# Mutating an antibody Fv against a Bacillaceae DUF1934 domain-containing protein

Target: MSNQVLNVDISVDTEIKDPNGTEEVISRQEKGSYIQRGSLHLIKYKEEMEEVGVVHTTVIITGEKITLKREGPVKMHQVFRIGANTESIYRHPYGQFRMETRTNRMEYYKGEGNRSGKIFIQYEVVLNEDEPREHTLEMKFKEEDA

Starting Fv (heavy chain H: and light chain L:, each numbered sequentially): VH: QVQLKQSDAELVKPGASVKISCKASGYDYIDYLMHWVKQKPEQGLDWIGYILLIFLYIKYNEKFKDKVTLTADKSSSTASMHLNSLTSEDSAVYFCKREEGHYFYWGQGTTLTVSS VL: DILMTQSHKFMSTSVGDRVSITCKASQDIGNLLAWYQQKPGRSPKVLIYSATNRYTGVPDRFTGSGSGTDFTLTISNVQSEDLTDYFCQQLVVNPVTFGVGTKLELK

A model of the two together, with the target as the first chain:
């Protein structure tokens, strides 16, 4: 089992289809770290805001599930597992959103030399028992150029 | 520091449609609620709805759901509100309000006048 | 829906006085209430969040108190620029609702 720590550039693209089929894409570019300890893979990054503070994101990749954990001025613990309906709370200072995640497809690929990788997840999100929305998340990481 | 700039005042005829925009400047963040609020002269504020940007989750006040469509475009940092089938009852000042953490940012307001 | 009631639409005062503006929620909202000031032709300006916390840059003569269903905005040493509209907002549930406002005017 290899152990590895890389400084990485991270792109996160989330495509969301509303119930009427309209598609929107939310894209982010971040810097962070990739950490491998045996079969455990972690991606960590942060989003800094001048006034509200810092959101710390950890993506935890195991053979059977992927967990997206966000902490700071908001809190979220989203679990992706094929064929499962997982529950979590998205905590915002002025509200809690009960979130159901139904994972339809989940893939994790490593690039050449283990210096890059890609996560691909297709899932539905139901917030507060409202209508489901289809999500496609693509997260890519690549070792920073020296 | 986030600043919200709304589109200019509109004068429109009954039956038309209008789009009011709200462009954000400052830092880039996705965990905010963008609210829209209506204020008629000498009256209180009516909440229209919001977008929770991270999920593009839209919640409407039921009284506005057939009047209003909310959208957001992350690439241009712009939220928009489309009002259809305008009547004189839609004449008001409309505000966007960005809520993140304990911080509230208000646009300057857009005056809509529906006149025959 | 949570109804936010401000029992006085108008209140008269003098510069230098102490005035209290009330807001009642139709059900328990804990401390999830904000107070706003709005001058004519301007957008609302937040004064108090979470019922008691003064927003950045707000003078210390503005004080929020209460929890549950009964909330108060107190203005000590009223200044001439304070003679304007004040309203509350609950932040707990949709639809988000506002009080109709209290206009503070010169006696």
């Amino acid at each position: 089992m290899s152990n590895q720590v890389l400084n990485v550039d991270i792109s996160v693209d989330t495509e969301i289809k509303d119930p009427n089929g309209t598609e929107e894409v939310i894209s982010r570019q971040e810097k962070g770290s990739y950490i491998q300890r045996g079969s455990l893979h972690l991606i960590k990054y942060k989003e800094e805001m001048e006034e509200v503070g810092v959101v710390h994101t950890t993506v935890i990749i195991t053979g059977e599930k992927i967990t997206l954990k966000r902490e700071g001025p908001v809190k979220m613990h989203q679990v992706f597992r094929i064929g499962a309906n997982t529950e979590s709370i998205y905590r915002h200072p002025y509200g809690q959103f009960r979130m159901e995640t139904r994972t339809n497809r989940m893939e994790y690929y490593k690039g050449e030399g283990n210096r890059s990788g890609k996560i691909f997840i297709q899932y539905e999100v139901v917030l507060n028992e409202d209508e489901p929305r289809e999500h496609t998340l693509e997260m890519k990481f690549k070792e920073e150029d020296a | 520091q986030v600043q919200l700039k709304q589109s200019d005042a509109e004068l429109v005829k009954p039956g038309a449609s209008v789009k009011i925009s709200c462009k954000a400047s400052g830092y880039d963040y996705i965990d905010y609620l963008m609210h829209w609020v209506k204020q008629k002269p000498e009256q209180g504020l009516d909440w229209i709805g919001y977008i929770l940007l991270i999920f593009l989750y839209i919640k409407y006040n039921e009284k506005f759901k057939d009047k209003v469509t909310l959208t957001a475009d992350k690439s241009s940092s712009t939220a928009s509100m489309h009002l259809n089938s305008l009547t004189s009852e839609d004449s008001a000042v409309y505000f966007c309000k960005r809520e993140e953490g304990h911080y509230f940012y208000w646009g300057q307001g857009t005056t809509l006048t529906v006149s025959s | 829906d949570i109804l936010m009631t401000q029992s006085h639409k108008f209140m008269s005062t003098s510069v230098g006085d102490r005035v209290s503006i009330t807001c009642k929620a139709s059900q328990d909202i804990g401390n999830l209430l904000a107070w706003y000031q709005q001058k004519p032709g301007r957008s609302p300006k937040v004064l108090i969040y979470s019922a008691t916390n003064r927003y950045t840059g707000v003078p210390d003569r503005f004080t929020g108190s209460g929890s549950g269903t009964d909330f108060t905005l107190t203005i000590s040493n009223v200044q001439s620029e304070d003679l304007t509209d004040y309203f509350c907002q609950q932040l707990v549930v949709n639809p988000v609702t506002f009080g109709v406002g209290t206009k503070l005017e010169l006696k």

All structures and binding effects here are computed predictions that have not been tested experimentally.

## H:Y50K and L:Y49V

Versus the starting design, our initial incumbent, H:Y50K with L:Y49V was predicted to bind far worse. H:Tyr50 in CDR-H2 had packed against target Phe97, while framework residue L:Tyr49 only grazed target Tyr94. The candidate could not be placed reliably on the target. Trading an aromatic neighbor of Phe97 for a charged lysine was a plausible cause, though the two mutations could not be separated.

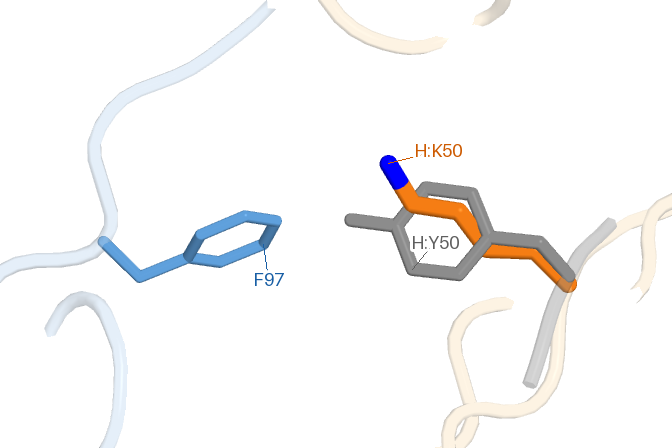
H:Y50K near target Phe97, with the candidate overlaid on the earlier pose, the old side chain in gray, the new in orange and the target in blue. The close-ups each come from a single predicted structure, whose polar contacts are dashed; the discussion ignores those that don't recur across predictions.

## H:L52P

After H:L52P, the binder was expected to hold the target far more loosely than the incumbent did. H:Leu52 in CDR-H2 had rested against target Tyr90 and Phe97, and no dependable pose emerged without it. Proline reaches less far and constrains the backbone, so it may have both uncovered these rings and distorted the loop.

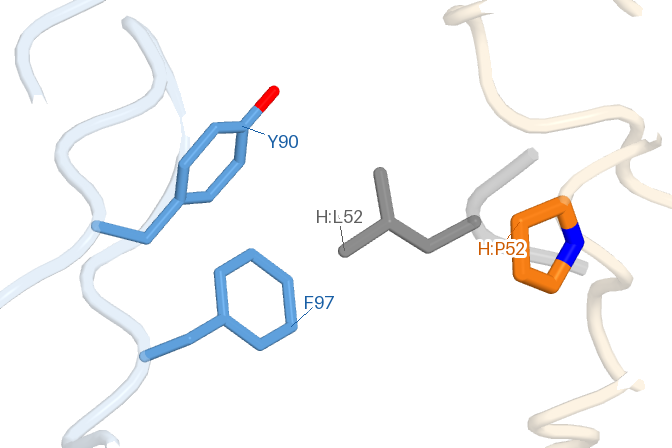
H:L52P near target Tyr90 and Phe97, overlaid on the earlier pose.

## L:N31D and L:V92N

Relative to the incumbent, L:N31D with L:V92N strengthened the predicted association, and this candidate took its place. Position 31 in CDR-L1 had no persistent target contact as either residue. In CDR-L3, L:Val92 had brushed target Tyr94, whereas L:Asn92 made no lasting contact. Elsewhere, H:Leu56 lost its packing against target Ile26. None of this explained the gain.

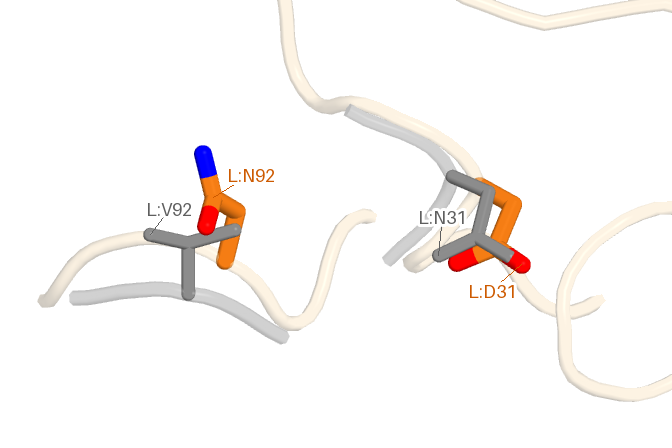
L:V92N and L:N31D, with no target residue close enough to draw.

## H:G101P

Versus the incumbent, H:G101P was predicted to bind worse. H:Gly101 in CDR-H3 had lain lightly against target Val52, His92, Pro93 and Tyr94. Proline packed against target Val52, Pro73 and Pro93, and H:Glu100 gained a backbone hydrogen bond to target Tyr94. However, H:His102 lost both its hydrogen bond and its packing with that tyrosine. The added contact seemingly came at the neighbor's expense.

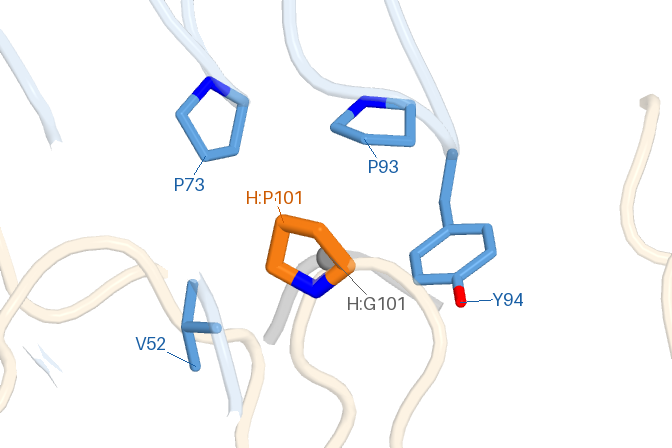
H:G101P with target Val52, Pro73, Pro93 and Tyr94.

## H:D31N and H:Y57L

With H:D31N and H:Y57L, the modeled grip on the target was far looser than the incumbent's, and the pose became uncertain. H:Asp31 in CDR-H1 had formed a salt bridge with target Arg70, hydrogen-bonded to Tyr90 and, through backbone, to His92, and touched Val74. H:Tyr57 in CDR-H2 had packed against target Phe97, Leu127 and Asp130, also hydrogen-bonding to the last. Asparagine lacks the charge and leucine lacks the ring and hydroxyl, so either could have been responsible.

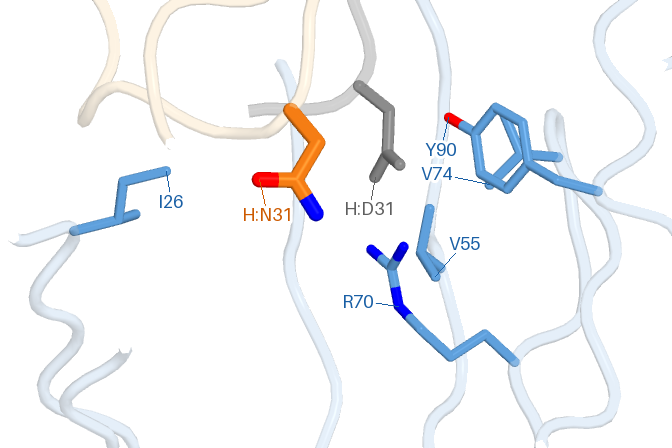
H:D31N among target Ile26, Val55, Arg70, Val74 and Tyr90, overlaid on the earlier pose.

## H:I54L and L:Y49T

Relative to the incumbent, H:I54L with L:Y49T left the predicted association about the same, so neither was kept. Leucine at this CDR-H2 position packed against target Tyr90 as isoleucine had, and L:Thr49 skimmed target Tyr94 as tyrosine had. H:Phe55 gained contacts with target Val125 and Arg133, while H:Tyr57 lost its hydrogen bond to target Asp130 and H:His102 its packing on target Tyr94. The apparent tolerance at L:49 cast more suspicion on H:Y50K in the first candidate.

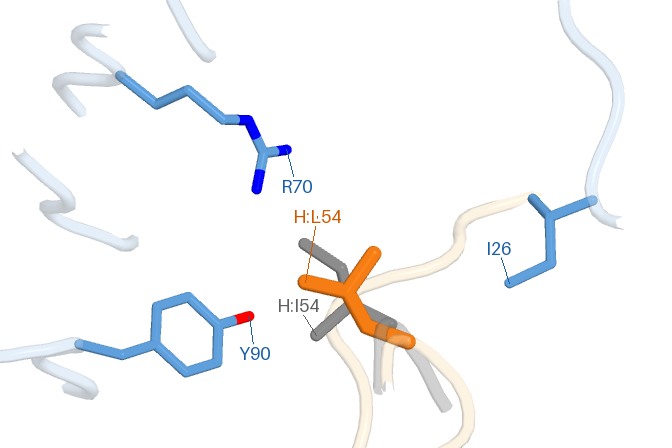
H:I54L with target Ile26, Arg70 and Tyr90.

## H:Y27E

Versus the incumbent, H:Y27E was predicted to bind about equally well and was not adopted. Like the tyrosine before it, this CDR-H1 glutamate packed against target Met49 and Glu50. It added a hydrogen bond to the Glu50 backbone but brought two negative charges together, effects that may have canceled out.

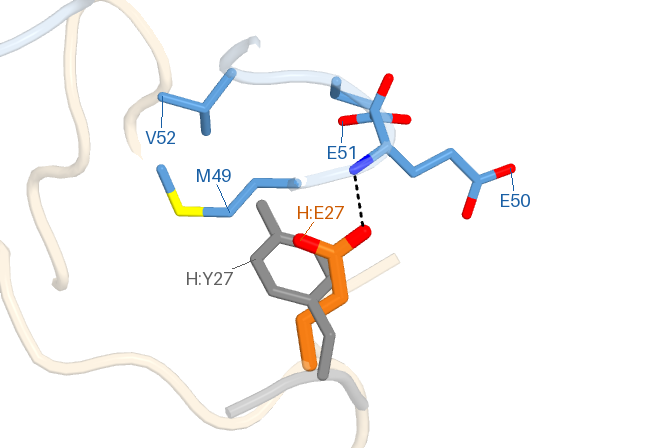
H:Y27E with target Met49, Glu50, Glu51 and Val52.

## H:Y29L

After H:Y29L, the binder was expected to hold on far more loosely than the incumbent. H:Tyr29 in CDR-H1 had packed against target Met49 and Val52, and the leucine version found no convincing pose. Hydrophobicity alone apparently could not replace the large, flat tyrosine.

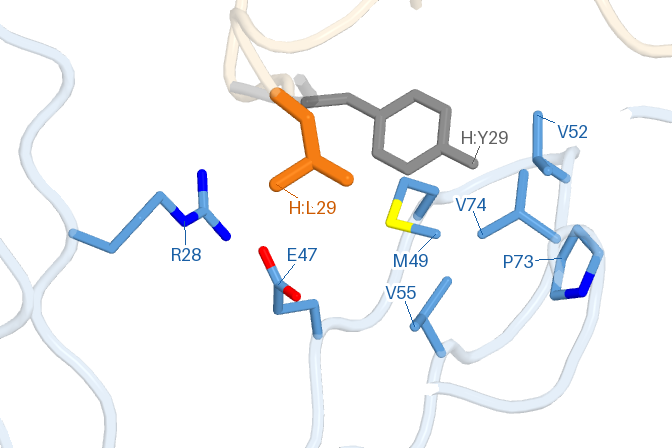
H:Y29L among target Arg28, Glu47, Met49, Val52, Val55, Pro73 and Val74, overlaid on the earlier pose.

## H:G101W

Relative to the incumbent, H:G101W weakened the modeled association. Where glycine had made only glancing contact, tryptophan packed against target Pro73 and Pro93. But H:His102 again lost its hydrogen bond to target Tyr94, H:Glu100 left target Val52, and H:Ile54 left target Tyr90. As with proline, filling this space appeared to unsettle other contacts.

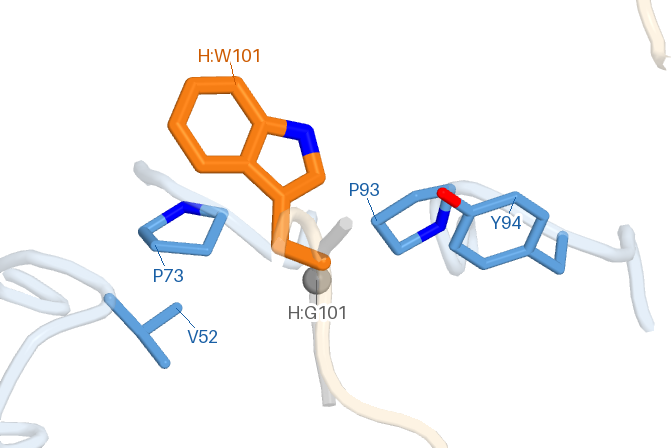
H:G101W with target Val52, Pro73, Pro93 and Tyr94.

## H:D28Y and H:Y50V

Versus the incumbent, H:D28Y with H:Y50V was predicted to bind worse. H:Asp28 in CDR-H1 had held target Arg28 through a salt bridge and a backbone hydrogen bond, and H:Tyr50 had packed against target Phe97. Neither replacement kept a stable contact. H:Leu52 also left target Tyr90, and the hydrogen bonds to target Asp130 and Tyr94 disappeared. New contacts from H:Val2 to target Glu50 and Glu51 evidently did not compensate, and the blame could lie with either mutation.

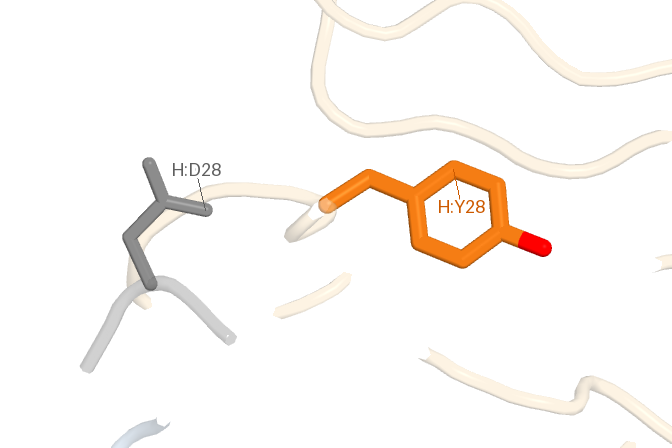
H:D28Y, with the old binder overlaid on the new pose and no target residue close enough to draw.

## L:I29V

After L:I29V, the binder was predicted to hold the target more tightly, and it became the incumbent, retaining L:N31D and L:V92N. Neither isoleucine nor the smaller valine at this CDR-L1 position touched the target consistently. H:Tyr29 gained packing against target Val55, so the benefit may have been indirect, though the contacts did not show how it arose.

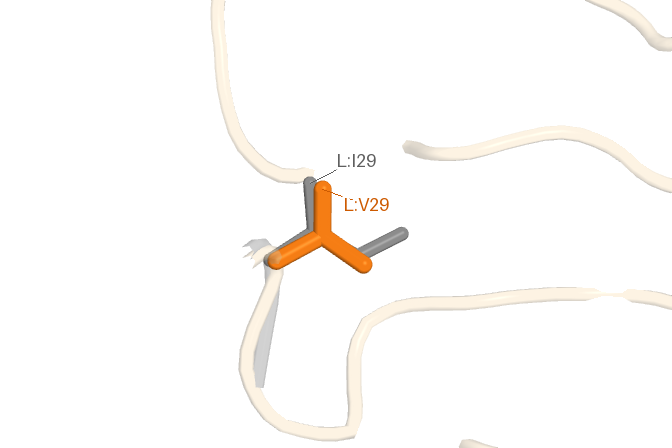
L:I29V, with no target residue close enough to draw.

## H:D28E and H:Y32G

Relative to the incumbent, H:D28E with H:Y32G greatly weakened the predicted association. Glutamate kept the negative charge, yet made a backbone hydrogen bond to target Arg28 in place of the salt bridge. Glycine removed the light touch of H:Tyr32 on target His92 and may have loosened CDR-H1. The hydrogen bonds to target Asp130 and Tyr94 also went, as did the packing of H:Glu100 on target Val52. Each mutation's share remained unclear.

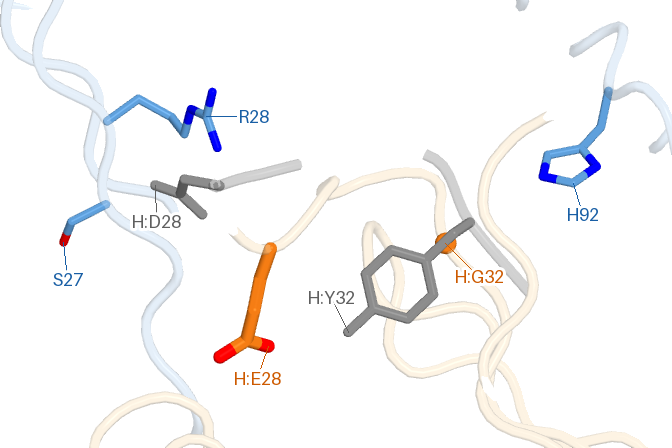
H:D28E and H:Y32G with target Ser27, Arg28 and His92.

## H:G101P in the L:I29V background

Versus the incumbent, H:G101P was now predicted to bind far worse. Proline turned glycine's faint contacts into packing against target Val52, Pro73, His92 and Pro93. H:His102 exchanged its hydrogen bond to target Tyr94 for one involving backbone, while H:Tyr29 left target Val55 and H:Leu33 left target His92. Every replacement of this glycine had disrupted the original His102 bond, suggesting that the loop needed a small, flexible residue here.

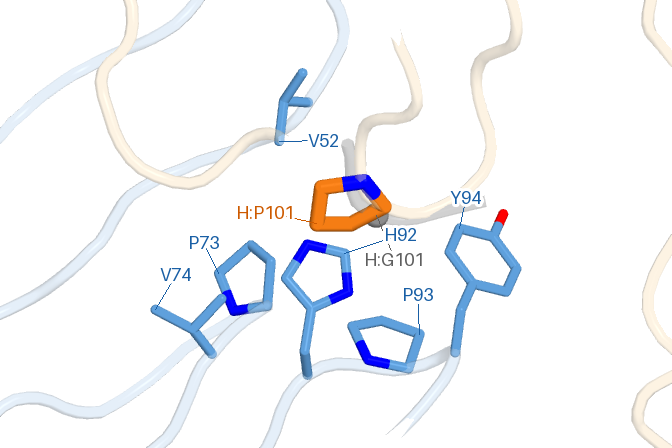
H:G101P with target Val52, Pro73, Val74, His92, Pro93 and Tyr94.

## H:D28G

After H:D28G, the binder's computed hold was far looser than the incumbent's. The salt bridge to target Arg28 vanished, and glycine made no lasting contact. This lone mutation showed that the position mattered. Tyrosine, glutamate and glycine had all forfeited the bridge, which suggested that both the charge and the short reach of aspartate were useful.

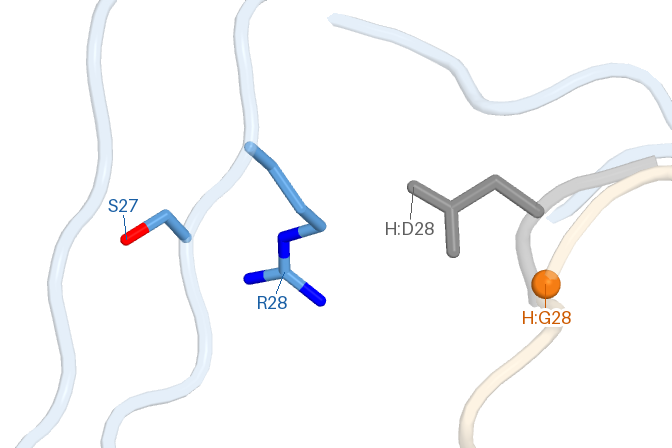
H:D28G with target Ser27 and Arg28.

## H:Y29H and H:Y103N

Relative to the incumbent, H:Y29H with H:Y103N sharply weakened the modeled association. H:His29 kept the tyrosine's contact with target Met49 but missed Val55. In CDR-H3, H:Tyr103 had packed against target Glu51 and Val52 and hydrogen-bonded to the Glu51 backbone, whereas asparagine offered only a hydrogen bond to Glu51. H:His102 also let go of target Tyr94. Both smaller side chains gave up packing, a likely cost that could not be divided between them.

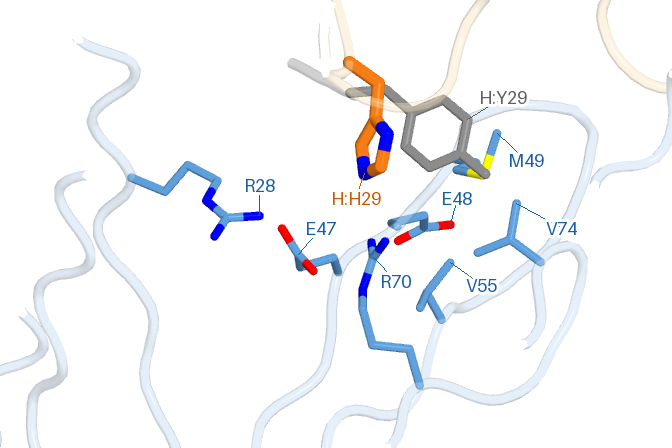
H:Y29H among target Arg28, Glu47, Glu48, Met49, Val55, Arg70 and Val74.

## L:P95S

Versus the incumbent, L:P95S was predicted to bind better and was carried forward. Neither proline nor serine at this CDR-L3 position made steady contact, but nearby L:Val93 now packed against target His92 and Tyr94 and formed a backbone-to-backbone hydrogen bond with Tyr94. Removing proline's constraint probably let the loop settle onto the target. H:Asp31 also escaped an unfavorable approach to target Glu47. These gains apparently outweighed the lost hydrogen bonds from H:Tyr57 to target Asp130 and from H:Tyr105 to target Glu51.

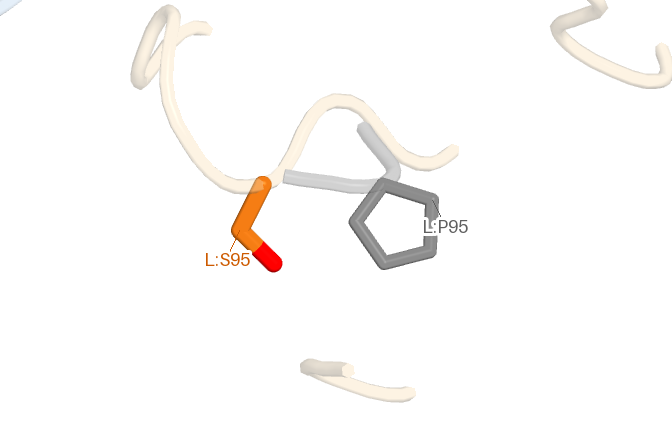
L:P95S, with the old binder overlaid on the new pose and no target residue close enough to draw.

## What the predictions favor against this target

The best design carried L:I29V, L:N31D, L:V92N and L:P95S with an unchanged heavy chain. It had a confidently modeled interface and was predicted to bind far better than the start.

Final sequence: VH: QVQLKQSDAELVKPGASVKISCKASGYDYIDYLMHWVKQKPEQGLDWIGYILLIFLYIKYNEKFKDKVTLTADKSSSTASMHLNSLTSEDSAVYFCKREEGHYFYWGQGTTLTVSS VL: DILMTQSHKFMSTSVGDRVSITCKASQDVGDLLAWYQQKPGRSPKVLIYSATNRYTGVPDRFTGSGSGTDFTLTISNVQSEDLTDYFCQQLNVNSVTFGVGTKLELK

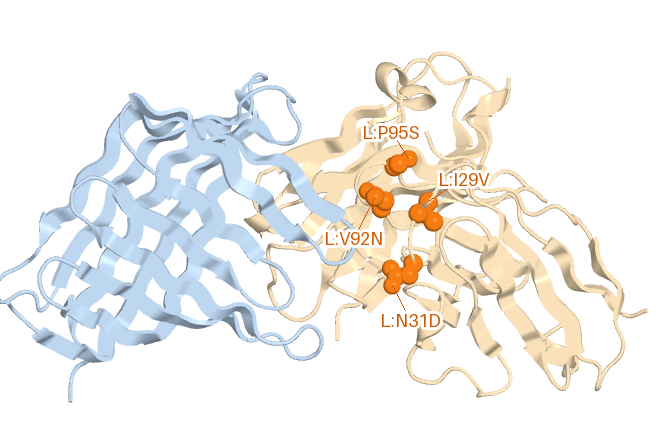
The final complex, with the target in pale blue, the binder in pale orange and the mutated side chains as orange spheres.

The predictions favored aromatic and hydrophobic cover for the target's Tyr90, Phe97, Met99 and Leu127, supplied by H:Tyr50, H:Leu52, H:Phe55 and H:Tyr57. They favored tyrosines at H:29 and H:103 against the target loop from Met49 to Val52. Aspartates suited the target's arginines, with H:Asp31 at Arg70 and H:Asp28 at Arg28, although the latter bridge was not a steady feature of every model, including the final one. The evidence was most direct for H:Asp28, H:Tyr29, H:Leu52 and H:Gly101, each of which was mutated alone.

Target Tyr94 was a hub, surrounded by CDR-H3 and light-chain residues and hydrogen-bonded to H:His102. With serine at L:95, CDR-L3 joined in: L:Val93 lay along target His92, Tyr94, Gly95 and Phe97, and L:Asn94 hydrogen-bonded to target Asn128 and the Gln96 backbone.

The models argued against proline at H:52, proline or bulk at H:101, smaller side chains at H:29 and loss of the aspartates' charge. H:27, H:54 and L:49 appeared more tolerant. Overall, the predictions favored preserving the heavy-chain contacts while adjusting light-chain loop residues that made little or no contact themselves.